Shaping a nanobody against ribosomal protein bS20

The target is bS20, a protein of the bacterial small ribosomal subunit: MRLVANTKSAKKRILIIRKRTMRNKAIRSAVKTAIKKFEMALKVKPAEEARELLRQAVRALDKAVTKGVIHKNTASRKKSRLTRKFNSVYKAS

The starting binder is a nanobody: QLQLVESGGGLVQAGGSMRLSCAASRNVNTWLRGWHRQAPGKQRELVAKIQDEDTYYADSVKGRFTISRDNTKNTVYLQMNSLKVEDTAVYYCAALDFDRLERYWGQGTQVTVSS

Structure prediction before any mutation:
């Protein structure tokens, strides 16, 4: 029975988990920040500036999917909602 | 349902002033509200917008136009000063609820600036 394995191996696994957790938190924070910047721009910025911030939010969501931080279906739903917000503010009817 | 009614448009001499009003049929005080305009042969463009304390003005109207609101009347205003011939357009009021992604337009009011 190997309930008490190599202490060096257990310490290495703990460090790997901590590093991954911090990376994932940074990725989630970057997504949140990019979305917040875009949504503020809808209030106070012209279309071209808001469009660039929309692209940045989309890129952050796509990175989060690639890194396994969020599911692709979640990212797709968020991207669709952000795009609809942009169109609601700037597209003529 | 929501109705927006613009008023205050008409004919004005260059250098003159005019105030547009947009009354909403119900409370939209937390919504993003604004003014757009469409000159003949051009696409509709954003002129000014307001939400809470935040305002925005297109560069072509900064210093001349002021957006404001009276939340007791569910109304937004556009004060237009130092009017130019190029300000001639149909002006549309818009109100947008971000939570439901619902945007409403008024029917528009003509502003004509003569030289």
């Amino acid at each position: 029975m190997r309930l008490v394995a190599n202490t060096k191996s257990a310490k290495k696994r703990i460090l790997i988990i901590r590093k991954r957790t911090m990376r994932n938190k940074a990725i989630r924070s970057a997504v949140k920040t990019a979305i917040k910047k875009f949504e503020m721009a809808l209030k106070v910025k012209p279309a071209e500036e808001a469009r660039e911030l929309l692209r940045q939010a989309v890129r952050a969501l796509d990175k989060a999917v690639t890194k396994g931080v969020i599911h692709k279906n979640t990212a797709s739903r968020k991207k669709s909602r952000l795009t609809r917000k942009f169109n609601s503010v700037y597209k003529a009817s | 349902q929501l109705q927006l009614v613009e008023s205050g448009g008409g004919l004005v001499q260059a250098g003159g002033s005019m105030r547009l009003s947009c009354a909403a049929s119900r409370n939209v005080n937390t919504w993003l509200r604004g003014w757009h305009r469409q000159a003949p042969g051009k696409q509709r463009e954003l002129v000014a917008k307001i939400q809470d304390e935040d305002t925005y003005y297109a560069d072509s109207v900064k210093g001349r136009f002021t957006i404001s609101r009276d939340n007791t009347k569910n109304t937004v205003y556009l004060q237009m000063n130092s009017l130019k011939v190029e300000d001639t357009a149909v002006y549309y009021c818009a109100a947008l609820d971000f939570d439901r992604l619902e945007r409403y337009w008024g029917q528009g009011t003509q502003v004509t600036v003569s030289s």

Residues are numbered sequentially along each chain, not by an antibody scheme. All structures and binding outcomes here come from computation rather than measurement.

The site combines two helical stretches of the target, around E39 to V44 and R81 to Y90, with the loop residues after each. It offers hydrophobic side chains such as L42 and V89 among many lysines and arginines. The nanobody's CDR2 loop mainly faces the first stretch and CDR3 the second, with further contacts from CDR1 and the framework. Each candidate mutates the best design so far, the incumbent, and is compared with it.

The first candidate is L32V, in CDR1, where leucine rests against target V89. It is predicted to bind worse and is dropped. Its placement is uncertain, but the shorter valine may struggle to reach the target.

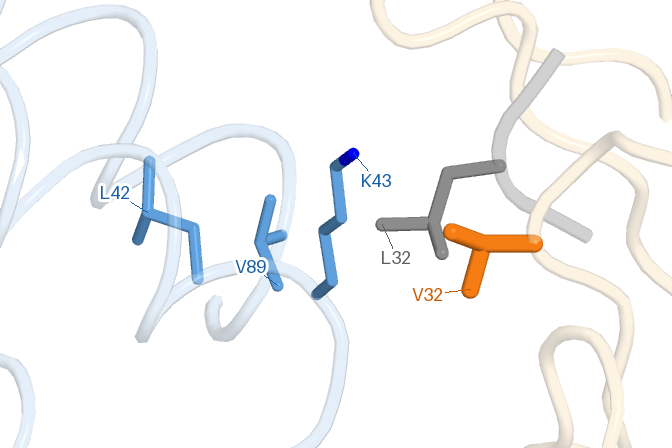
L32V beside target L42, K43 and V89, with the old side chain gray, the new one orange and target residues blue. These views use one predicted model apiece and draw its polar contacts as dashes; only those that persist from model to model count as bonds in the text.

L101V shortens a CDR3 leucine that lies against target R81, R84 and K85. Predicted binding is improved, and this becomes the incumbent. Valine keeps the same partners, while binder F98 gains contact with target E39 and loses both its V89 contact and its backbone hydrogen bond to R81. A compact side chain may let the loop settle differently.

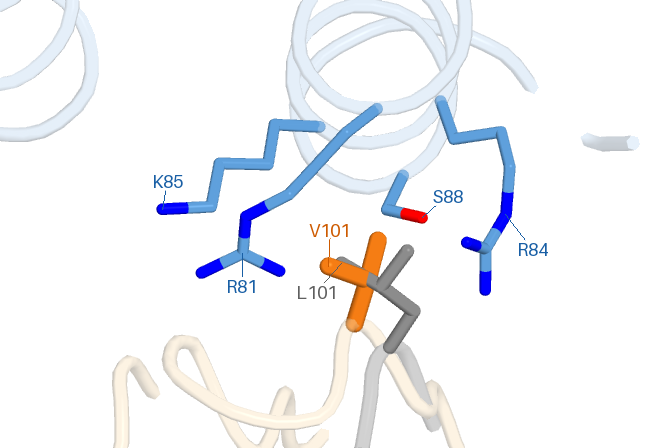
L101V with target R81, R84, K85 and S88.

K49Y changes a CDR2 lysine that hydrogen-bonds to target Y90 and the backbone of L42 and K45, and touches K43 and V89. The candidate is expected to be a much weaker binder. No reliable bound arrangement emerges, perhaps because a rigid ring cannot fit where the flexible lysine did.

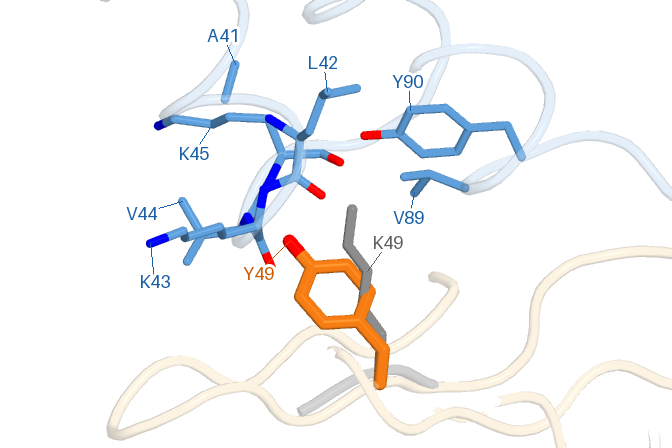
K49Y overlaid on the earlier design's pose, near target L42, K43, K45, V89 and Y90.

V101T alters the valine lying against target R81, R84 and K85. Predicted binding is sharply reduced, and the complex cannot be placed with confidence. Threonine has nearly valine's shape but swaps a methyl for a hydroxyl, which suggests that this position needs a nonpolar surface against the hydrocarbon stems of those charged residues.

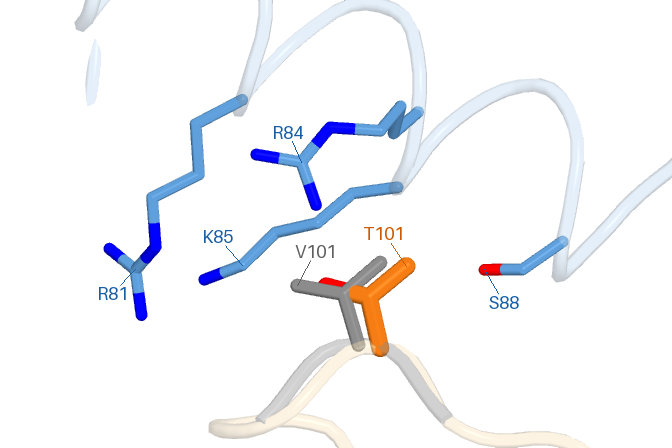
V101T with target R81, R84, K85 and S88.

L32F puts an aromatic ring in place of the CDR1 leucine touching target V89. It is predicted to bind better and joins L101V in the incumbent. Phenylalanine reaches target L42 and K43 as well as V89, and spanning the two helices plausibly helps. Nearby, binder Q51 gains a hydrogen bond to target K43, while binder K49 loses its bond to the target K45 backbone.

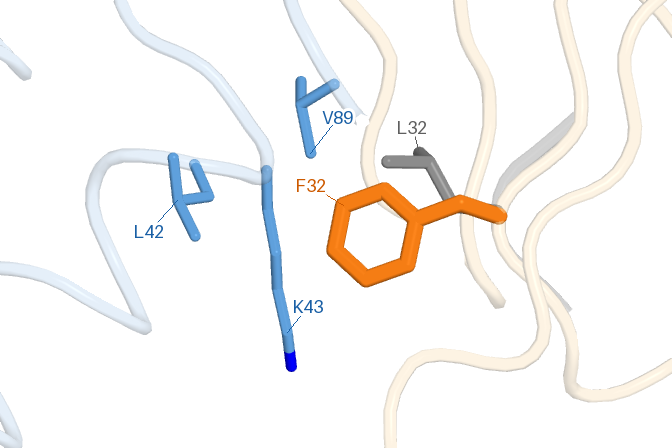
L32F with target L42, K43 and V89.

L96V trims a CDR3 leucine that sits against target S88 and V89. Predicted binding is reduced, so leucine stays. Valine touches only S88, binder F32 loses target L42 and K43, and binder K49 loses target V89. Binder K49 and F98 regain some earlier contacts, but apparently not enough to offset the looser packing.

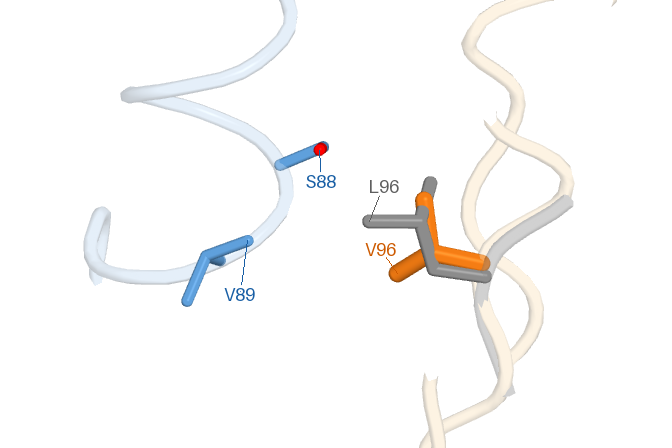
L96V with target S88 and V89.

K49Q replaces the lysine that now hydrogen-bonds to target Y90 and the L42 backbone and touches K43 and V89. This is expected to be a stronger binder, and the mutation is carried forward with L32F and L101V. Glutamine keeps only the bond to L42, so the contacts do not explain the gain. One possibility is that removing a positive charge eases repulsion from target K43 and K45, while a slim side chain fits where the equally neutral tyrosine may not.

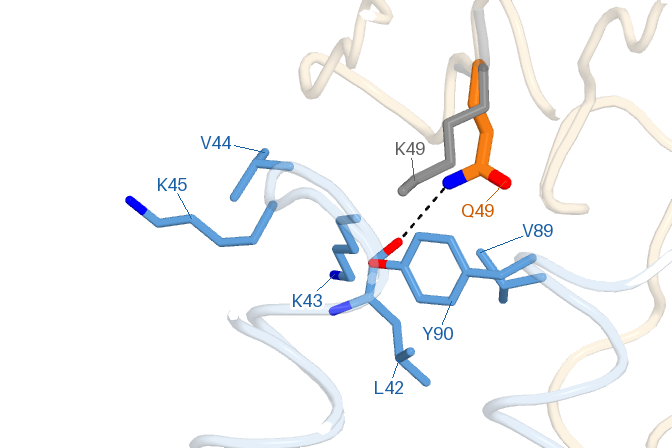
K49Q with target L42, K43, K45, V89 and Y90.

L96Q puts a polar amide in place of a leucine that, in this incumbent, touches only target S88. It is predicted to bind far worse, with no dependable picture of the complex. Burying an amide without suitable hydrogen-bond partners may be the cost.

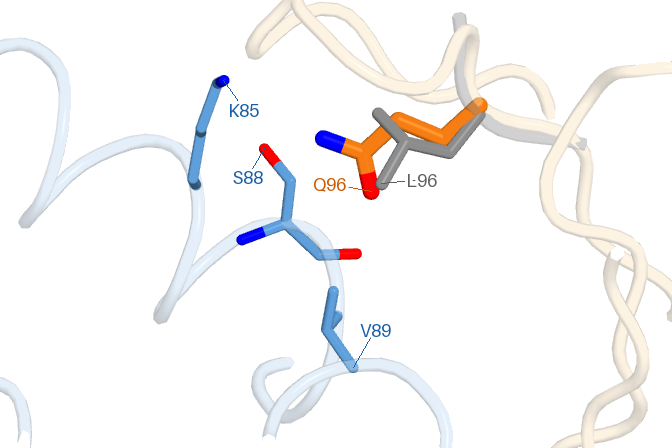
L96Q overlaid on the earlier design's pose, near target K85, S88 and V89.

F98Q replaces the CDR3 ring that lies against target E39, L42 and K85. Predicted binding is greatly reduced, and the new contacts are uncertain. Glutamine probably cannot supply the broad nonpolar face that bridged the two helices.

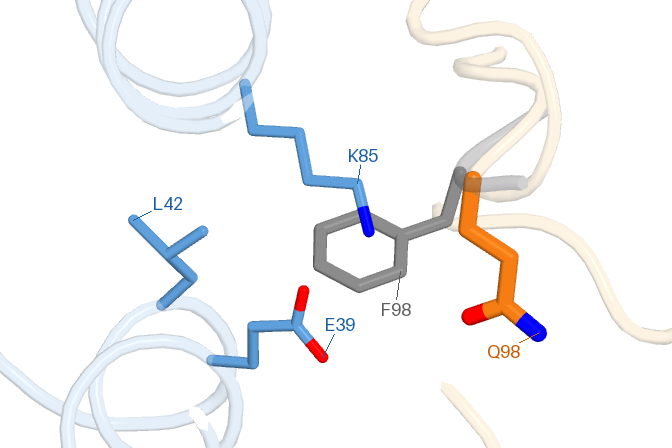
F98Q overlaid on the earlier design's pose, near target E39, L42 and K85.

L96Y swaps the leucine beside target S88 for an aromatic residue. The result is expected to be a far weaker binder, and it finds no convincing position on the target. Tyrosine may be too bulky. Together with the valine and glutamine results, this suggests a spot that selects for both leucine's size and its hydrophobicity.

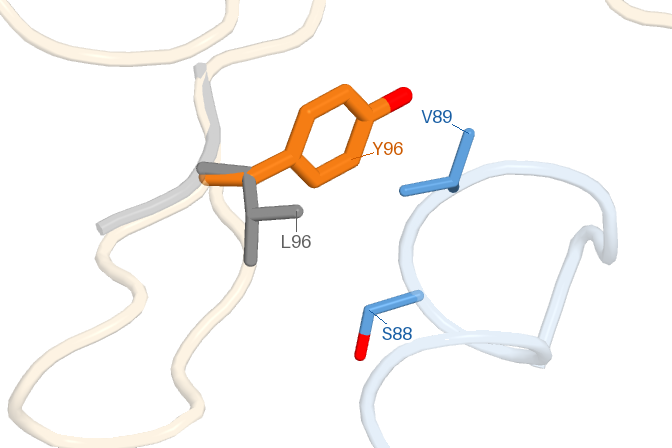
L96Y overlaid on the earlier design's pose, near target S88 and V89.

F32L restores leucine where phenylalanine touches target L42, K43 and V89. Predicted binding is essentially unchanged, and the incumbent keeps F32. Leucine only grazes V89, but binder Q49, Q51 and F98 make new contacts with target K43. Binder D54 loses that lysine, and binder V101 loses a backbone hydrogen bond to target R84. The ring's earlier advantage seems to depend on context, and with Q49 present its neighbors may compensate.

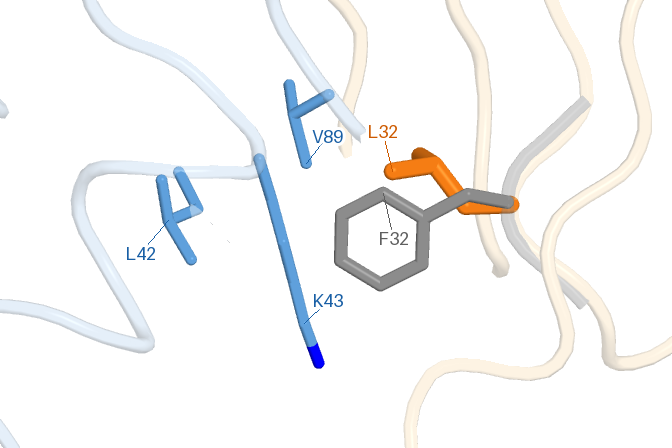
F32L with target L42, K43 and V89.

R103Y changes a CDR3 arginine that leans on target S88 and hydrogen-bonds to the backbone of N87, S88, K91 and A92. It is predicted to bind much worse, leaving the bound geometry unresolved. Arginine can donate hydrogen bonds to several carbonyls at the end of a helix, which tyrosine's lone hydroxyl is unlikely to match.

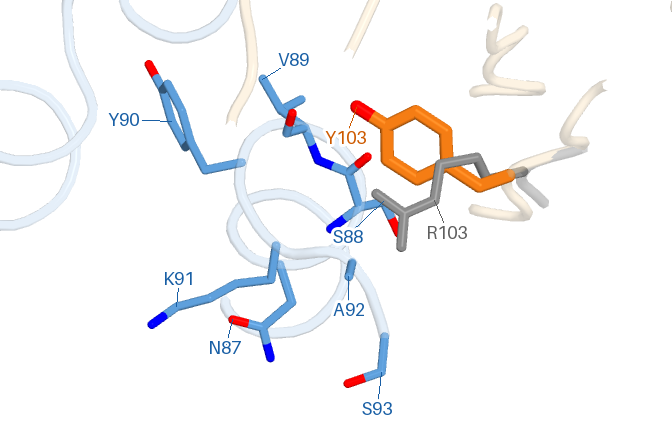
R103Y overlaid on the earlier design's pose, near target N87 through S93.

R103M exchanges the same backbone-binding arginine for a long, flexible, nonpolar residue. Predicted binding is steeply reduced, and no trustworthy placement results. Methionine's side chain donates no hydrogen bonds, so length and flexibility alone appear insufficient.

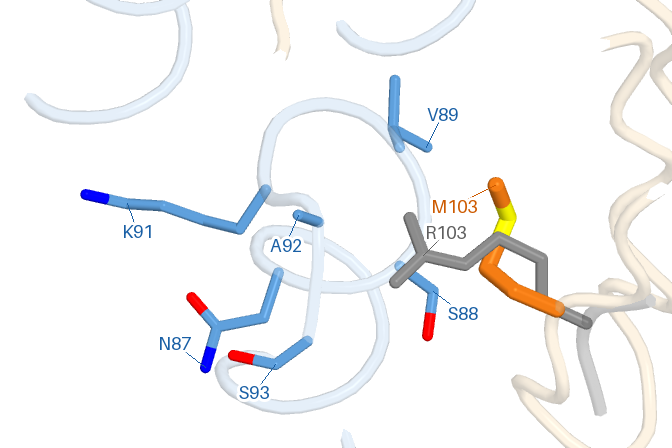
R103M overlaid on the earlier design's pose, near target N87, S88, K91 and A92.

Q51E converts the CDR2 glutamine that hydrogen-bonds to target K43 into an acid. The candidate is expected to be a much weaker binder. A salt bridge might have seemed likely, and without a reliable structure the contacts offer no explanation. Glutamate may pay more to shed its water than it recovers from the lysine.

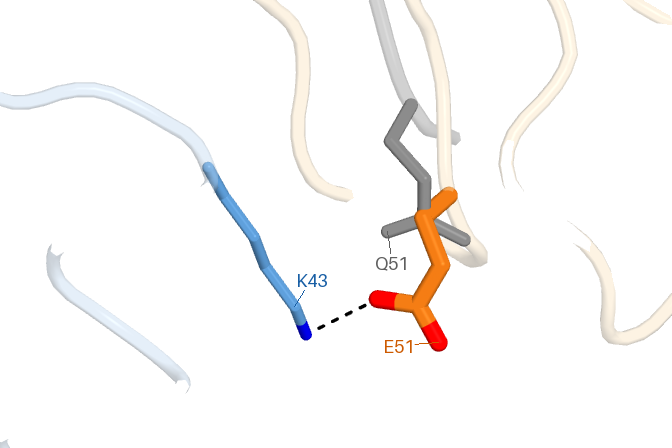
Q51E with target K43.

R103V puts a short, branched residue in place of the arginine bonded to the target backbone between N87 and A92. It is predicted to bind far worse, and where it would sit is unclear. Valine presumably lacks both the reach and the polar tip needed here.

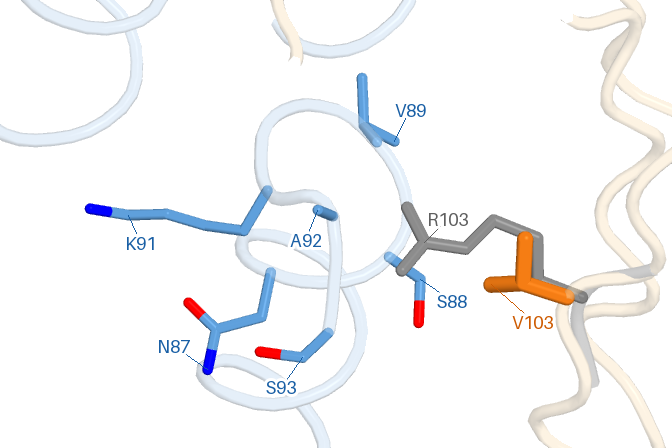
R103V overlaid on the earlier design's pose, near target N87, S88, K91 and A92.

R103Q substitutes an amide for that arginine, with its target S88 contact and backbone hydrogen bonds. Predicted binding is greatly reduced, with no well-defined complex. Glutamine can donate hydrogen bonds but is shorter and neutral, so arginine's reach, charge and multiple donors probably matter together.

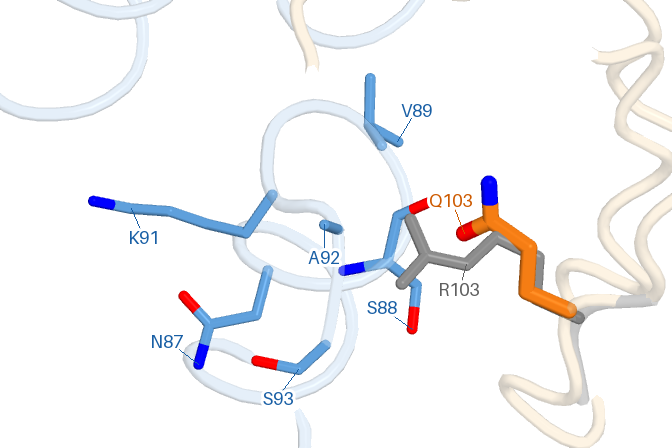
R103Q overlaid on the earlier design's pose, near target N87, S88, K91 and A92.

The best design overall carries L32F/K49Q/L101V and is predicted to bind far better than the start, with a confidently modelled interface: QLQLVESGGGLVQAGGSMRLSCAASRNVNTWFRGWHRQAPGKQRELVAQIQDEDTYYADSVKGRFTISRDNTKNTVYLQMNSLKVEDTAVYYCAALDFDRVERYWGQGTQVTVSS

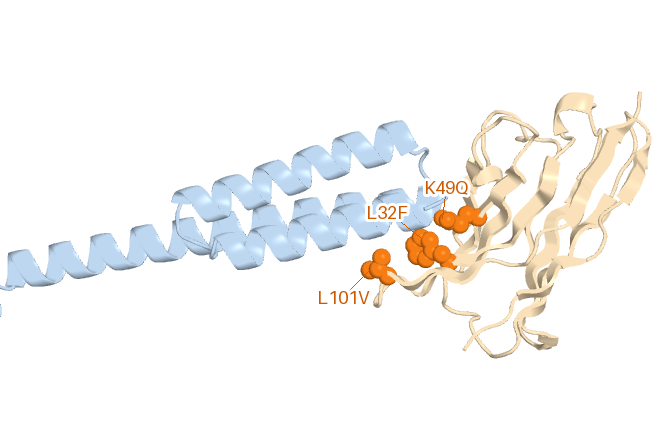
The final complex, with the target pale blue, the binder pale orange and the side chains changed by L32F/K49Q/L101V as orange spheres.

Against this target, the predictions favor closely fitted nonpolar side chains in CDR3: leucine at binder position 96 against target S88, phenylalanine at 98 across target E39, L42 and K85, and valine at 101 along target R81, R84 and K85. They strongly favor arginine at binder position 103, bonded to the target backbone where the helix ends. In CDR2, they prefer neutral glutamines at 49 and 51, bonded to the target's L42 backbone and K43 respectively. Binder position 32 suits a sizeable hydrophobic residue, with phenylalanine and leucine about equal once Q49 is present.

The changes to avoid in the binder, by the same predictions, are valine at 32 or 96, tyrosine at 49 or 96, polar replacements at 96, 98 or 101, and loss of R103. Although the site is rich in positive charge, the one acid tried, at 51, is strongly disfavored.